# Designing a minibinder against ribose-5-phosphate isomerase

The target is ribose-5-phosphate isomerase from a Bacillota bacterium.

Target sequence: MKIAIATDHNGVNEKKTLIESLKEYEFLDKSTDNTPIDDYPDFAFRVAKSVINKEADFGVLMCGTGIGMSIAANKVKGIRCAHCSNLEQSHLAREHNDANIIALSYKQDINELIDMIKEFINTPHSEDERHHRRVNKIINIENGTYNEL

Starting binder sequence: MEEALREILELLRTPEGEEKLRQALRDFARERGKDWLAKYFEPGGPFLESVVRRVRGGPISPEQLEEIRRFARHFGISPEEVLEFMRSQ

Every structure and binding effect described here is predicted by computation, not measured.

## The contacts from binder helices 3 and 5

What does p.Tyr40Arg + p.His74Asn do to the starting binder, our baseline? Predicted affinity decreases sharply. In the baseline, Tyr40 on helix 3 lies against target Leu87 and Asp115 and hydrogen-bonds to target Glu119. His74 on helix 5 touches target Leu87, Glu112 and Met116, and hydrogen-bonds to target Asp115 and, backbone to backbone, to Leu87. The variant has no reliable bound model, and the two effects cannot be separated.

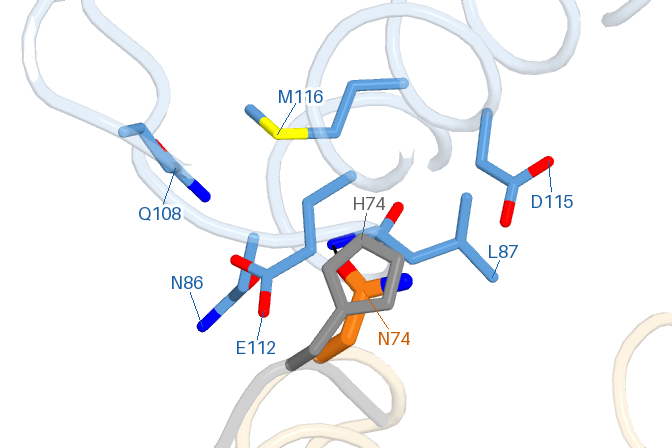
Binder p.His74Asn near target Leu87, Glu112 and Asp115, with the old side chain gray, the new one orange and target residues blue. Each close-up shows one of several predicted models, with close polar atoms joined by dashes; the text follows the consensus of the predictions, so the two can differ.

How does p.Lys39Gln + p.His74Asn compare with the baseline? It too is strongly disfavored by the calculation. Lys39 on helix 3 normally forms a salt bridge with target Glu119, which neutral glutamine cannot do. The binder's placement is again uncertain, and the recurring Asn74 is a suspect, though it is not tested alone.

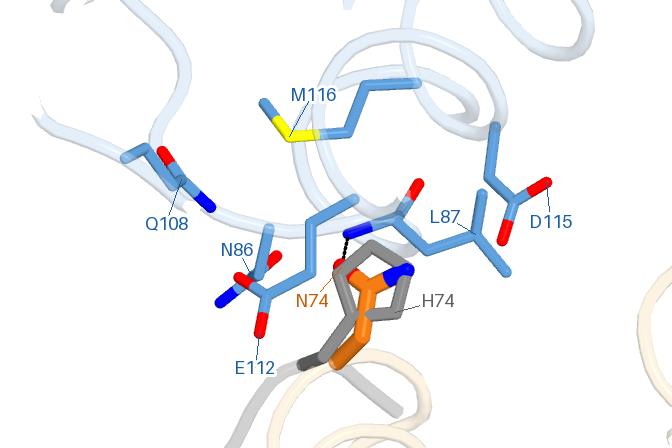
Binder p.His74Asn beside target Leu87, Asp115 and Met116.

What about p.Lys39Met + p.Arg70Met + p.His74Tyr? Computed binding goes far down, with no convincing complex. Arg70 on helix 5 ordinarily makes salt bridges to target Asp109 and Glu112. The methionines remove positive charges facing an acidic surface, and tyrosine may be too large for the His74 site.

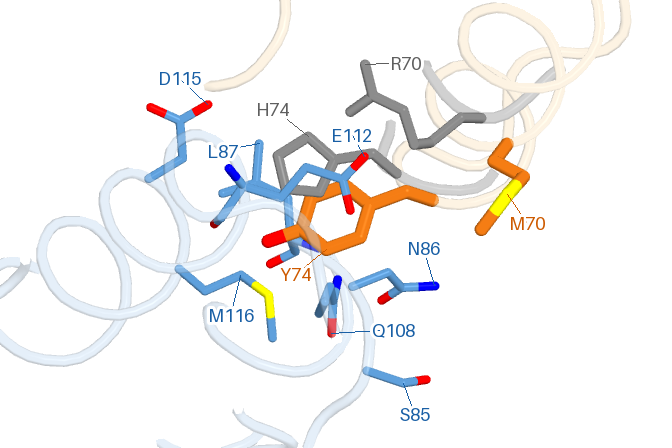
Binder p.His74Tyr + p.Arg70Met, overlaid on the baseline pose, near target Leu87, Glu112 and Asp115.

Where does p.Trp36Glu + p.Tyr40Ile + p.Arg70Tyr lead? To a large predicted loss. Trp36 on helix 3 spreads its ring across target Leu87, Glu88, His91 and Glu119. Glutamate would offer less surface and put an acid among acids, but this is inference, since the variant cannot be placed reliably and also gives up Tyr40 and Arg70.

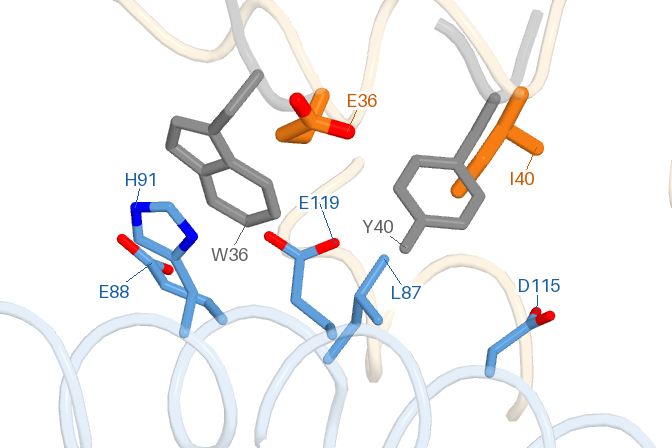
Binder p.Trp36Glu + p.Tyr40Ile, overlaid on the baseline pose, with target Leu87, Glu88, His91 and Glu119.

What happens with p.His74Glu alone? Predicted affinity decreases. Glu74 still touches target Glu112, but loses the histidine's hydrogen bonds and sits near the negative charges of target Glu112 and Asp115. A new salt bridge from binder Arg73 to target Glu112 apparently does not compensate.

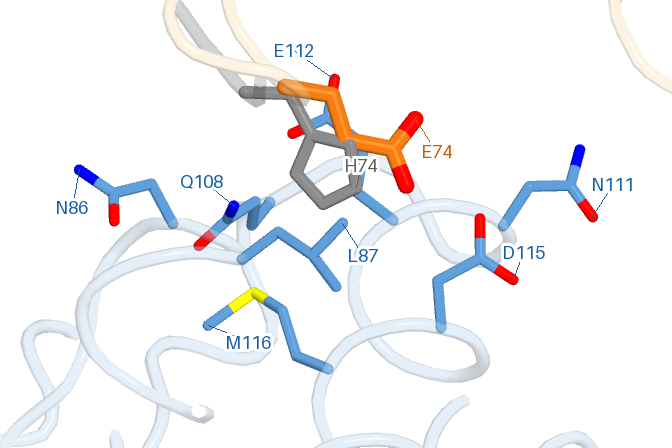
Binder p.His74Glu among target Leu87, Glu112 and Asp115.

How does helix 3 respond to p.Trp36Thr + p.Tyr40Val? The pair is predicted to impair binding severely, and no trustworthy complex emerges. These short, branched side chains probably cannot cover target Leu87 and Glu119 as the rings do, and both are relatively poor helix formers.

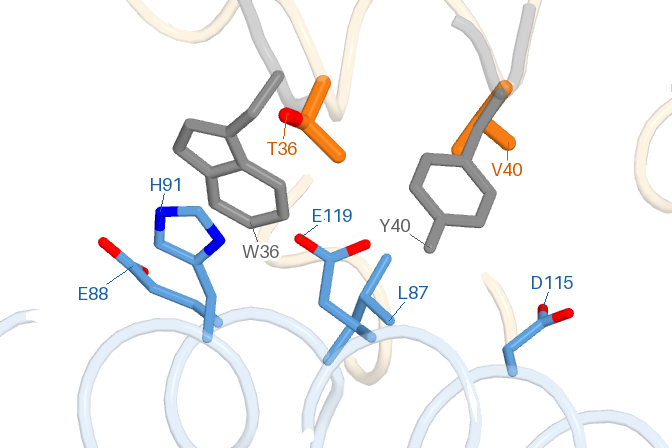
Binder p.Trp36Thr + p.Tyr40Val, overlaid on the baseline pose, facing target Leu87, His91 and Glu119.

What should we expect of p.His74Gln? Computed binding goes down. Gln74 keeps the backbone hydrogen bond to target Leu87, rests against target Leu87 and Glu112, and bonds to the latter's backbone. Like Glu74, however, it loses the bond to target Asp115 and the contact with target Met116, suggesting that histidine's fit matters beyond simply avoiding negative charge.

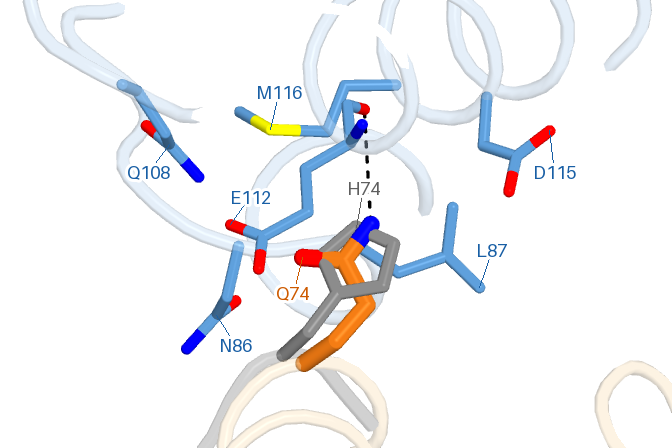
Binder p.His74Gln with target Leu87, Glu112, Asp115 and Met116.

And p.Tyr40Gln by itself? The calculation strongly disfavors it and finds no dependable bound arrangement. Glutamine can form hydrogen bonds, so the likely deficit is the ring, which covers target Leu87 and Asp115 while holding a hydroxyl within reach of target Glu119.

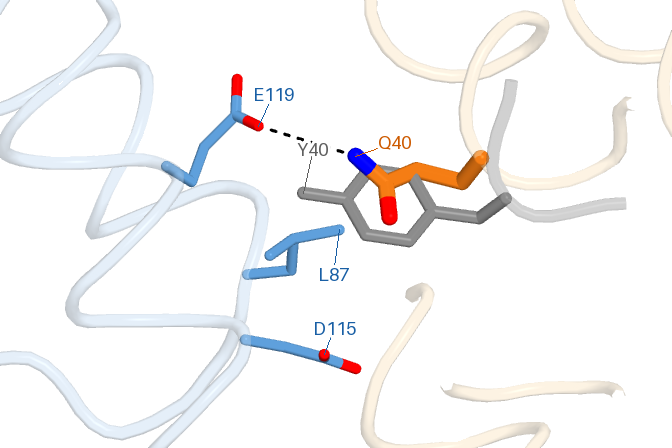
Binder p.Tyr40Gln opposite target Leu87, Asp115 and Glu119.

What follows from p.Lys34Pro + p.Lys39Arg + p.Phe75Ile? Predicted affinity decreases steeply. Proline removes the loop lysine that pairs with target Glu88, and isoleucine replaces a helix 5 ring resting on target Leu87, while Arg39 preserves the positive charge. Without a credible complex, the cost cannot be assigned to any one of them.

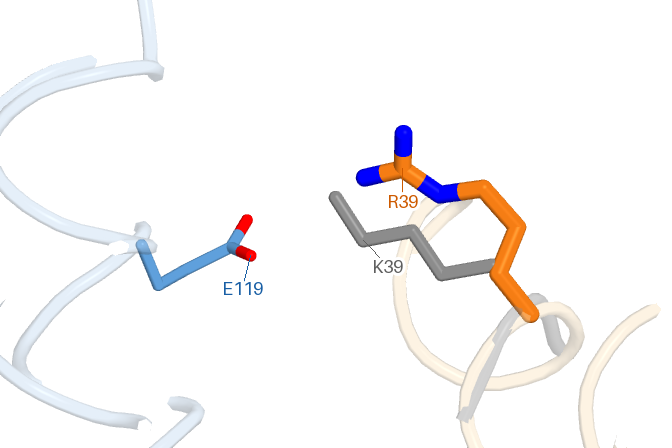
Binder p.Lys39Arg, overlaid on the baseline pose, near target Glu119.

Does p.Arg70Tyr make a difference on its own? Yes, it brings a predicted loss. The binder's position becomes uncertain, but tyrosine cannot replace the salt bridges to target Asp109 and Glu112, which plausibly explains the result.

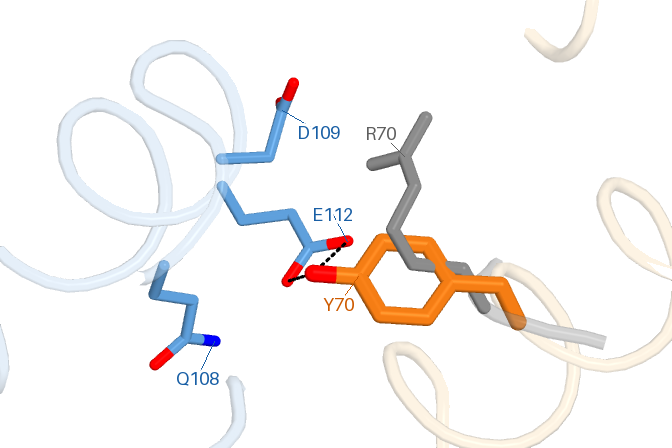
Binder p.Arg70Tyr beside target Gln108, Asp109 and Glu112.

What of p.Arg70Lys + p.His74Ile? Computed binding goes down greatly, again without a well-defined complex. Lysine keeps the charge with a shorter reach, while isoleucine's side chain cannot hydrogen-bond to target Asp115, and either may contribute. The starting design remains the baseline.

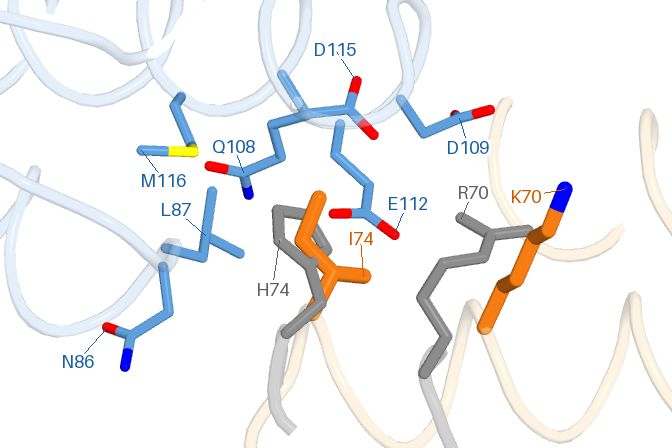
Binder p.His74Ile + p.Arg70Lys near target Leu87, Asp109, Glu112 and Asp115.

## Binder helix 4 and the surface around target Asn86 and Leu87

How does p.Ser50His + p.Arg73Phe fare? It gives a predicted gain and becomes the baseline. On helix 5, Arg73 only grazes target Asn86, whereas Phe73 lies against the target loop at Ser85 and Asn86, with a backbone hydrogen bond to Asn86. On helix 4, His50 brushes target Asn111, where serine has no lasting contact. Binder Arg70 meanwhile loses its packing against target Glu112. The added loop contact is a plausible cause, but neither substitution is tested separately.

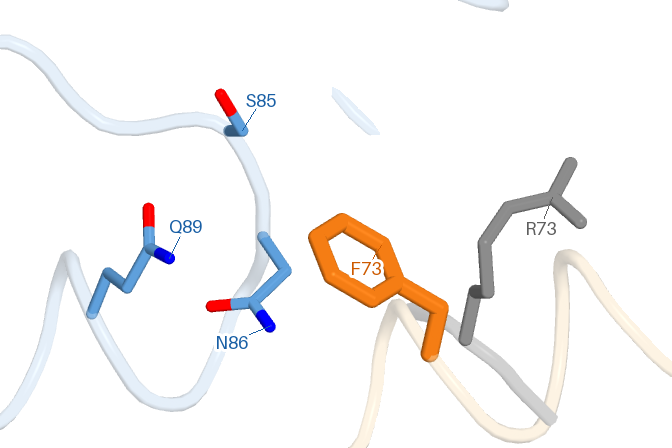
Binder p.Arg73Phe with target Ser85, Asn86 and Gln89.

What does p.Leu37Trp + p.Phe75Leu do to this baseline? The predicted loss is large. Leu37 on helix 3 just reaches target Leu87, yet the bigger Trp37 finds no stable contact. Leu75 only skims target Leu87 and Glu88, giving up the phenylalanine's packing. Binder Phe47 now meets target Leu87, apparently without making up the difference, and the variant is dropped.

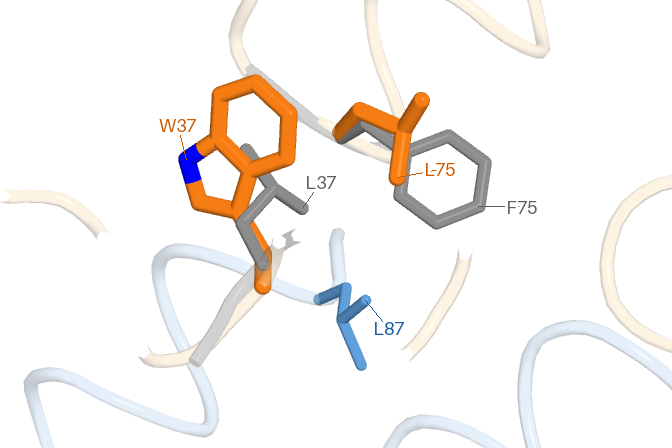
Binder p.Phe75Leu + p.Leu37Trp around target Leu87.

## Along the target from Asp109 to Glu119

What comes of p.Phe47Ser on helix 4? Predicted affinity increases, and the substitution is carried forward. In the baseline, Phe47 makes no consistent contact with the target, while Ser47 hydrogen-bonds to target Asp115. Here the credit belongs to a single change, probably because a small hydroxyl suits a carboxylate better than a nonpolar ring does.

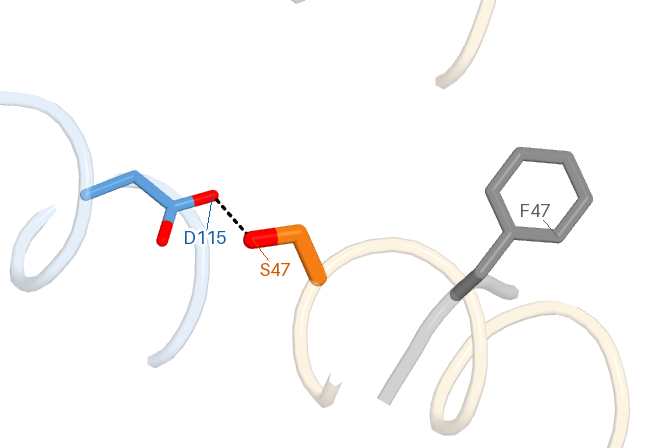
Binder p.Phe47Ser near target Asp115, with the old binder overlaid on the new pose.

Which way does p.Lys39Trp + p.Arg54Ala go? It is predicted to impair binding greatly and is not kept. Tryptophan cannot form the salt bridge to target Glu119, and alanine removes a helix 4 arginine that lightly touches target Asp109. Losing positive charge may be responsible, though the modelled complex is too uncertain to show it.

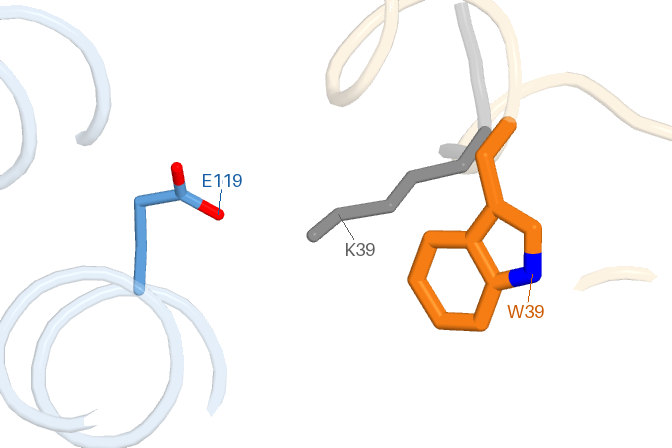
Binder p.Lys39Trp, overlaid on the baseline pose, beside target Glu119.

What is the effect of p.Pro46His + p.Gly57Glu + p.Phe71Leu? Computed binding goes up, and all three join the baseline. Pro46 on helix 4 has no steady target partner, but His46 nestles against target Asn111 and Ile114 and hydrogen-bonds to that asparagine. Binder Ser47 adds a bond to the backbone of target Asn111. Loop position 57 and helix 5 position 71 make no lasting contact before or after, so His46 is the visible explanation, although the others could act through the fold.

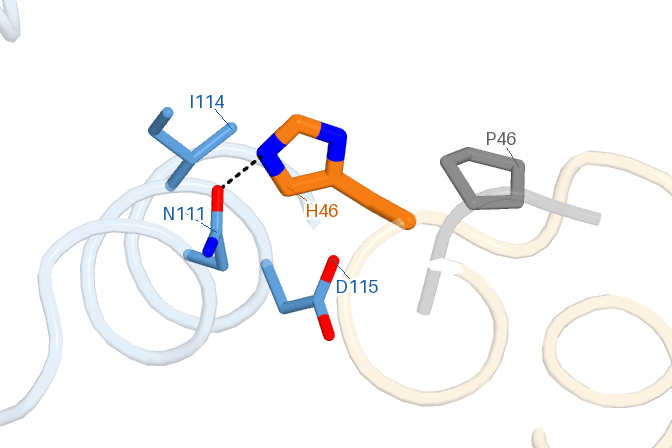
Binder p.Pro46His with target Asn111, Ile114 and Asp115.

How does p.Tyr40Phe + p.His50Arg + p.Phe73Arg turn out? It is heavily disfavored by the calculation, so the baseline stands. Phe40 still covers target Leu87 and Asp115 but lacks the hydroxyl that bonds to target Glu119. Arg50 trades the histidine's packing and hydrogen bond, by now established at target Asn111, for a salt bridge to target Asp109. Arg73 only grazes target Asn86, and binder Ser47 loses its bonds to target Asn111 and Asp115. Together these losses seem to outweigh the new charge pair.

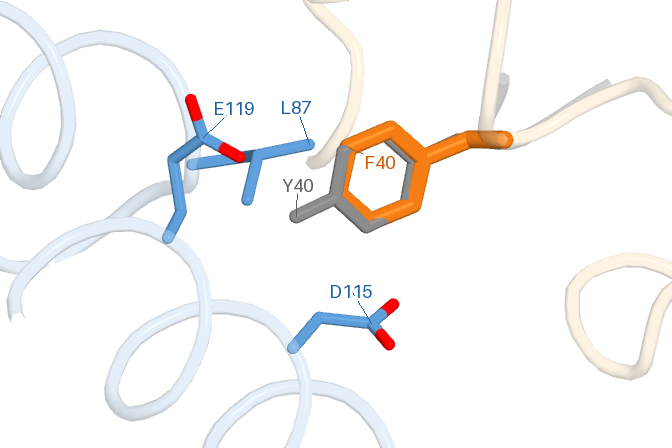
Binder p.Tyr40Phe facing target Leu87, Asp115 and Glu119.

## The whole interface

The best design carries p.Pro46His + p.Phe47Ser + p.Ser50His + p.Gly57Glu + p.Phe71Leu + p.Arg73Phe. It shows a large predicted gain over the start, and its interface is modelled with confidence.

Final binder sequence: MEEALREILELLRTPEGEEKLRQALRDFARERGKDWLAKYFEPGGHSLEHVVRRVREGPISPEQLEEIRRLAFHFGISPEEVLEFMRSQ

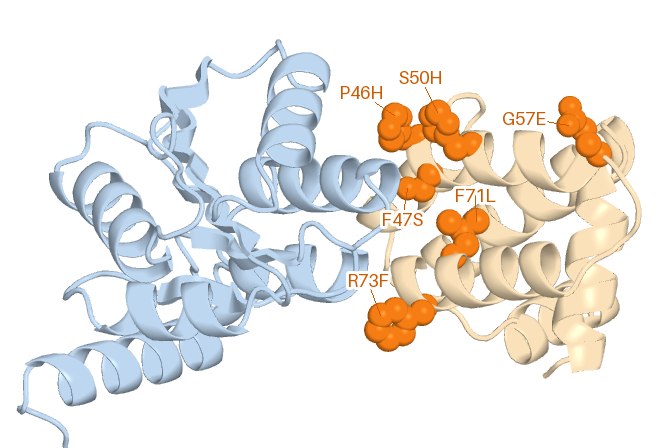
The final complex, with the target pale blue, the binder pale orange and side chains that differ from the start as orange spheres.

So what does this target want from a binder? The predictions favor rings around target Leu87, supplied by binder Trp36, Tyr40, His74 and Phe75. Single substitutions support Tyr40 and His74 most directly, and both combine packing with a hydrogen bond to a target acid. Around them, the favored designs keep positive side chains, with binder Lys34 at target Glu88, Lys39 at target Glu119, and Arg70 at target Asp109 and Glu112. Of these, only Arg70 is tested alone.

The predicted gains leave those residues in place and extend the interface. They favor a small hydrogen-bonding side chain at binder position 47, facing target Asp115. With less certain individual credit, they also favor histidines at 46 and 50 beside target Asn111, and an aromatic ring at 73 against target Ser85 and Asn86. The calculations argue against shrinking the central rings, replacing His74, stripping away positive charges, or pointing an acid at target Glu112 and Asp115.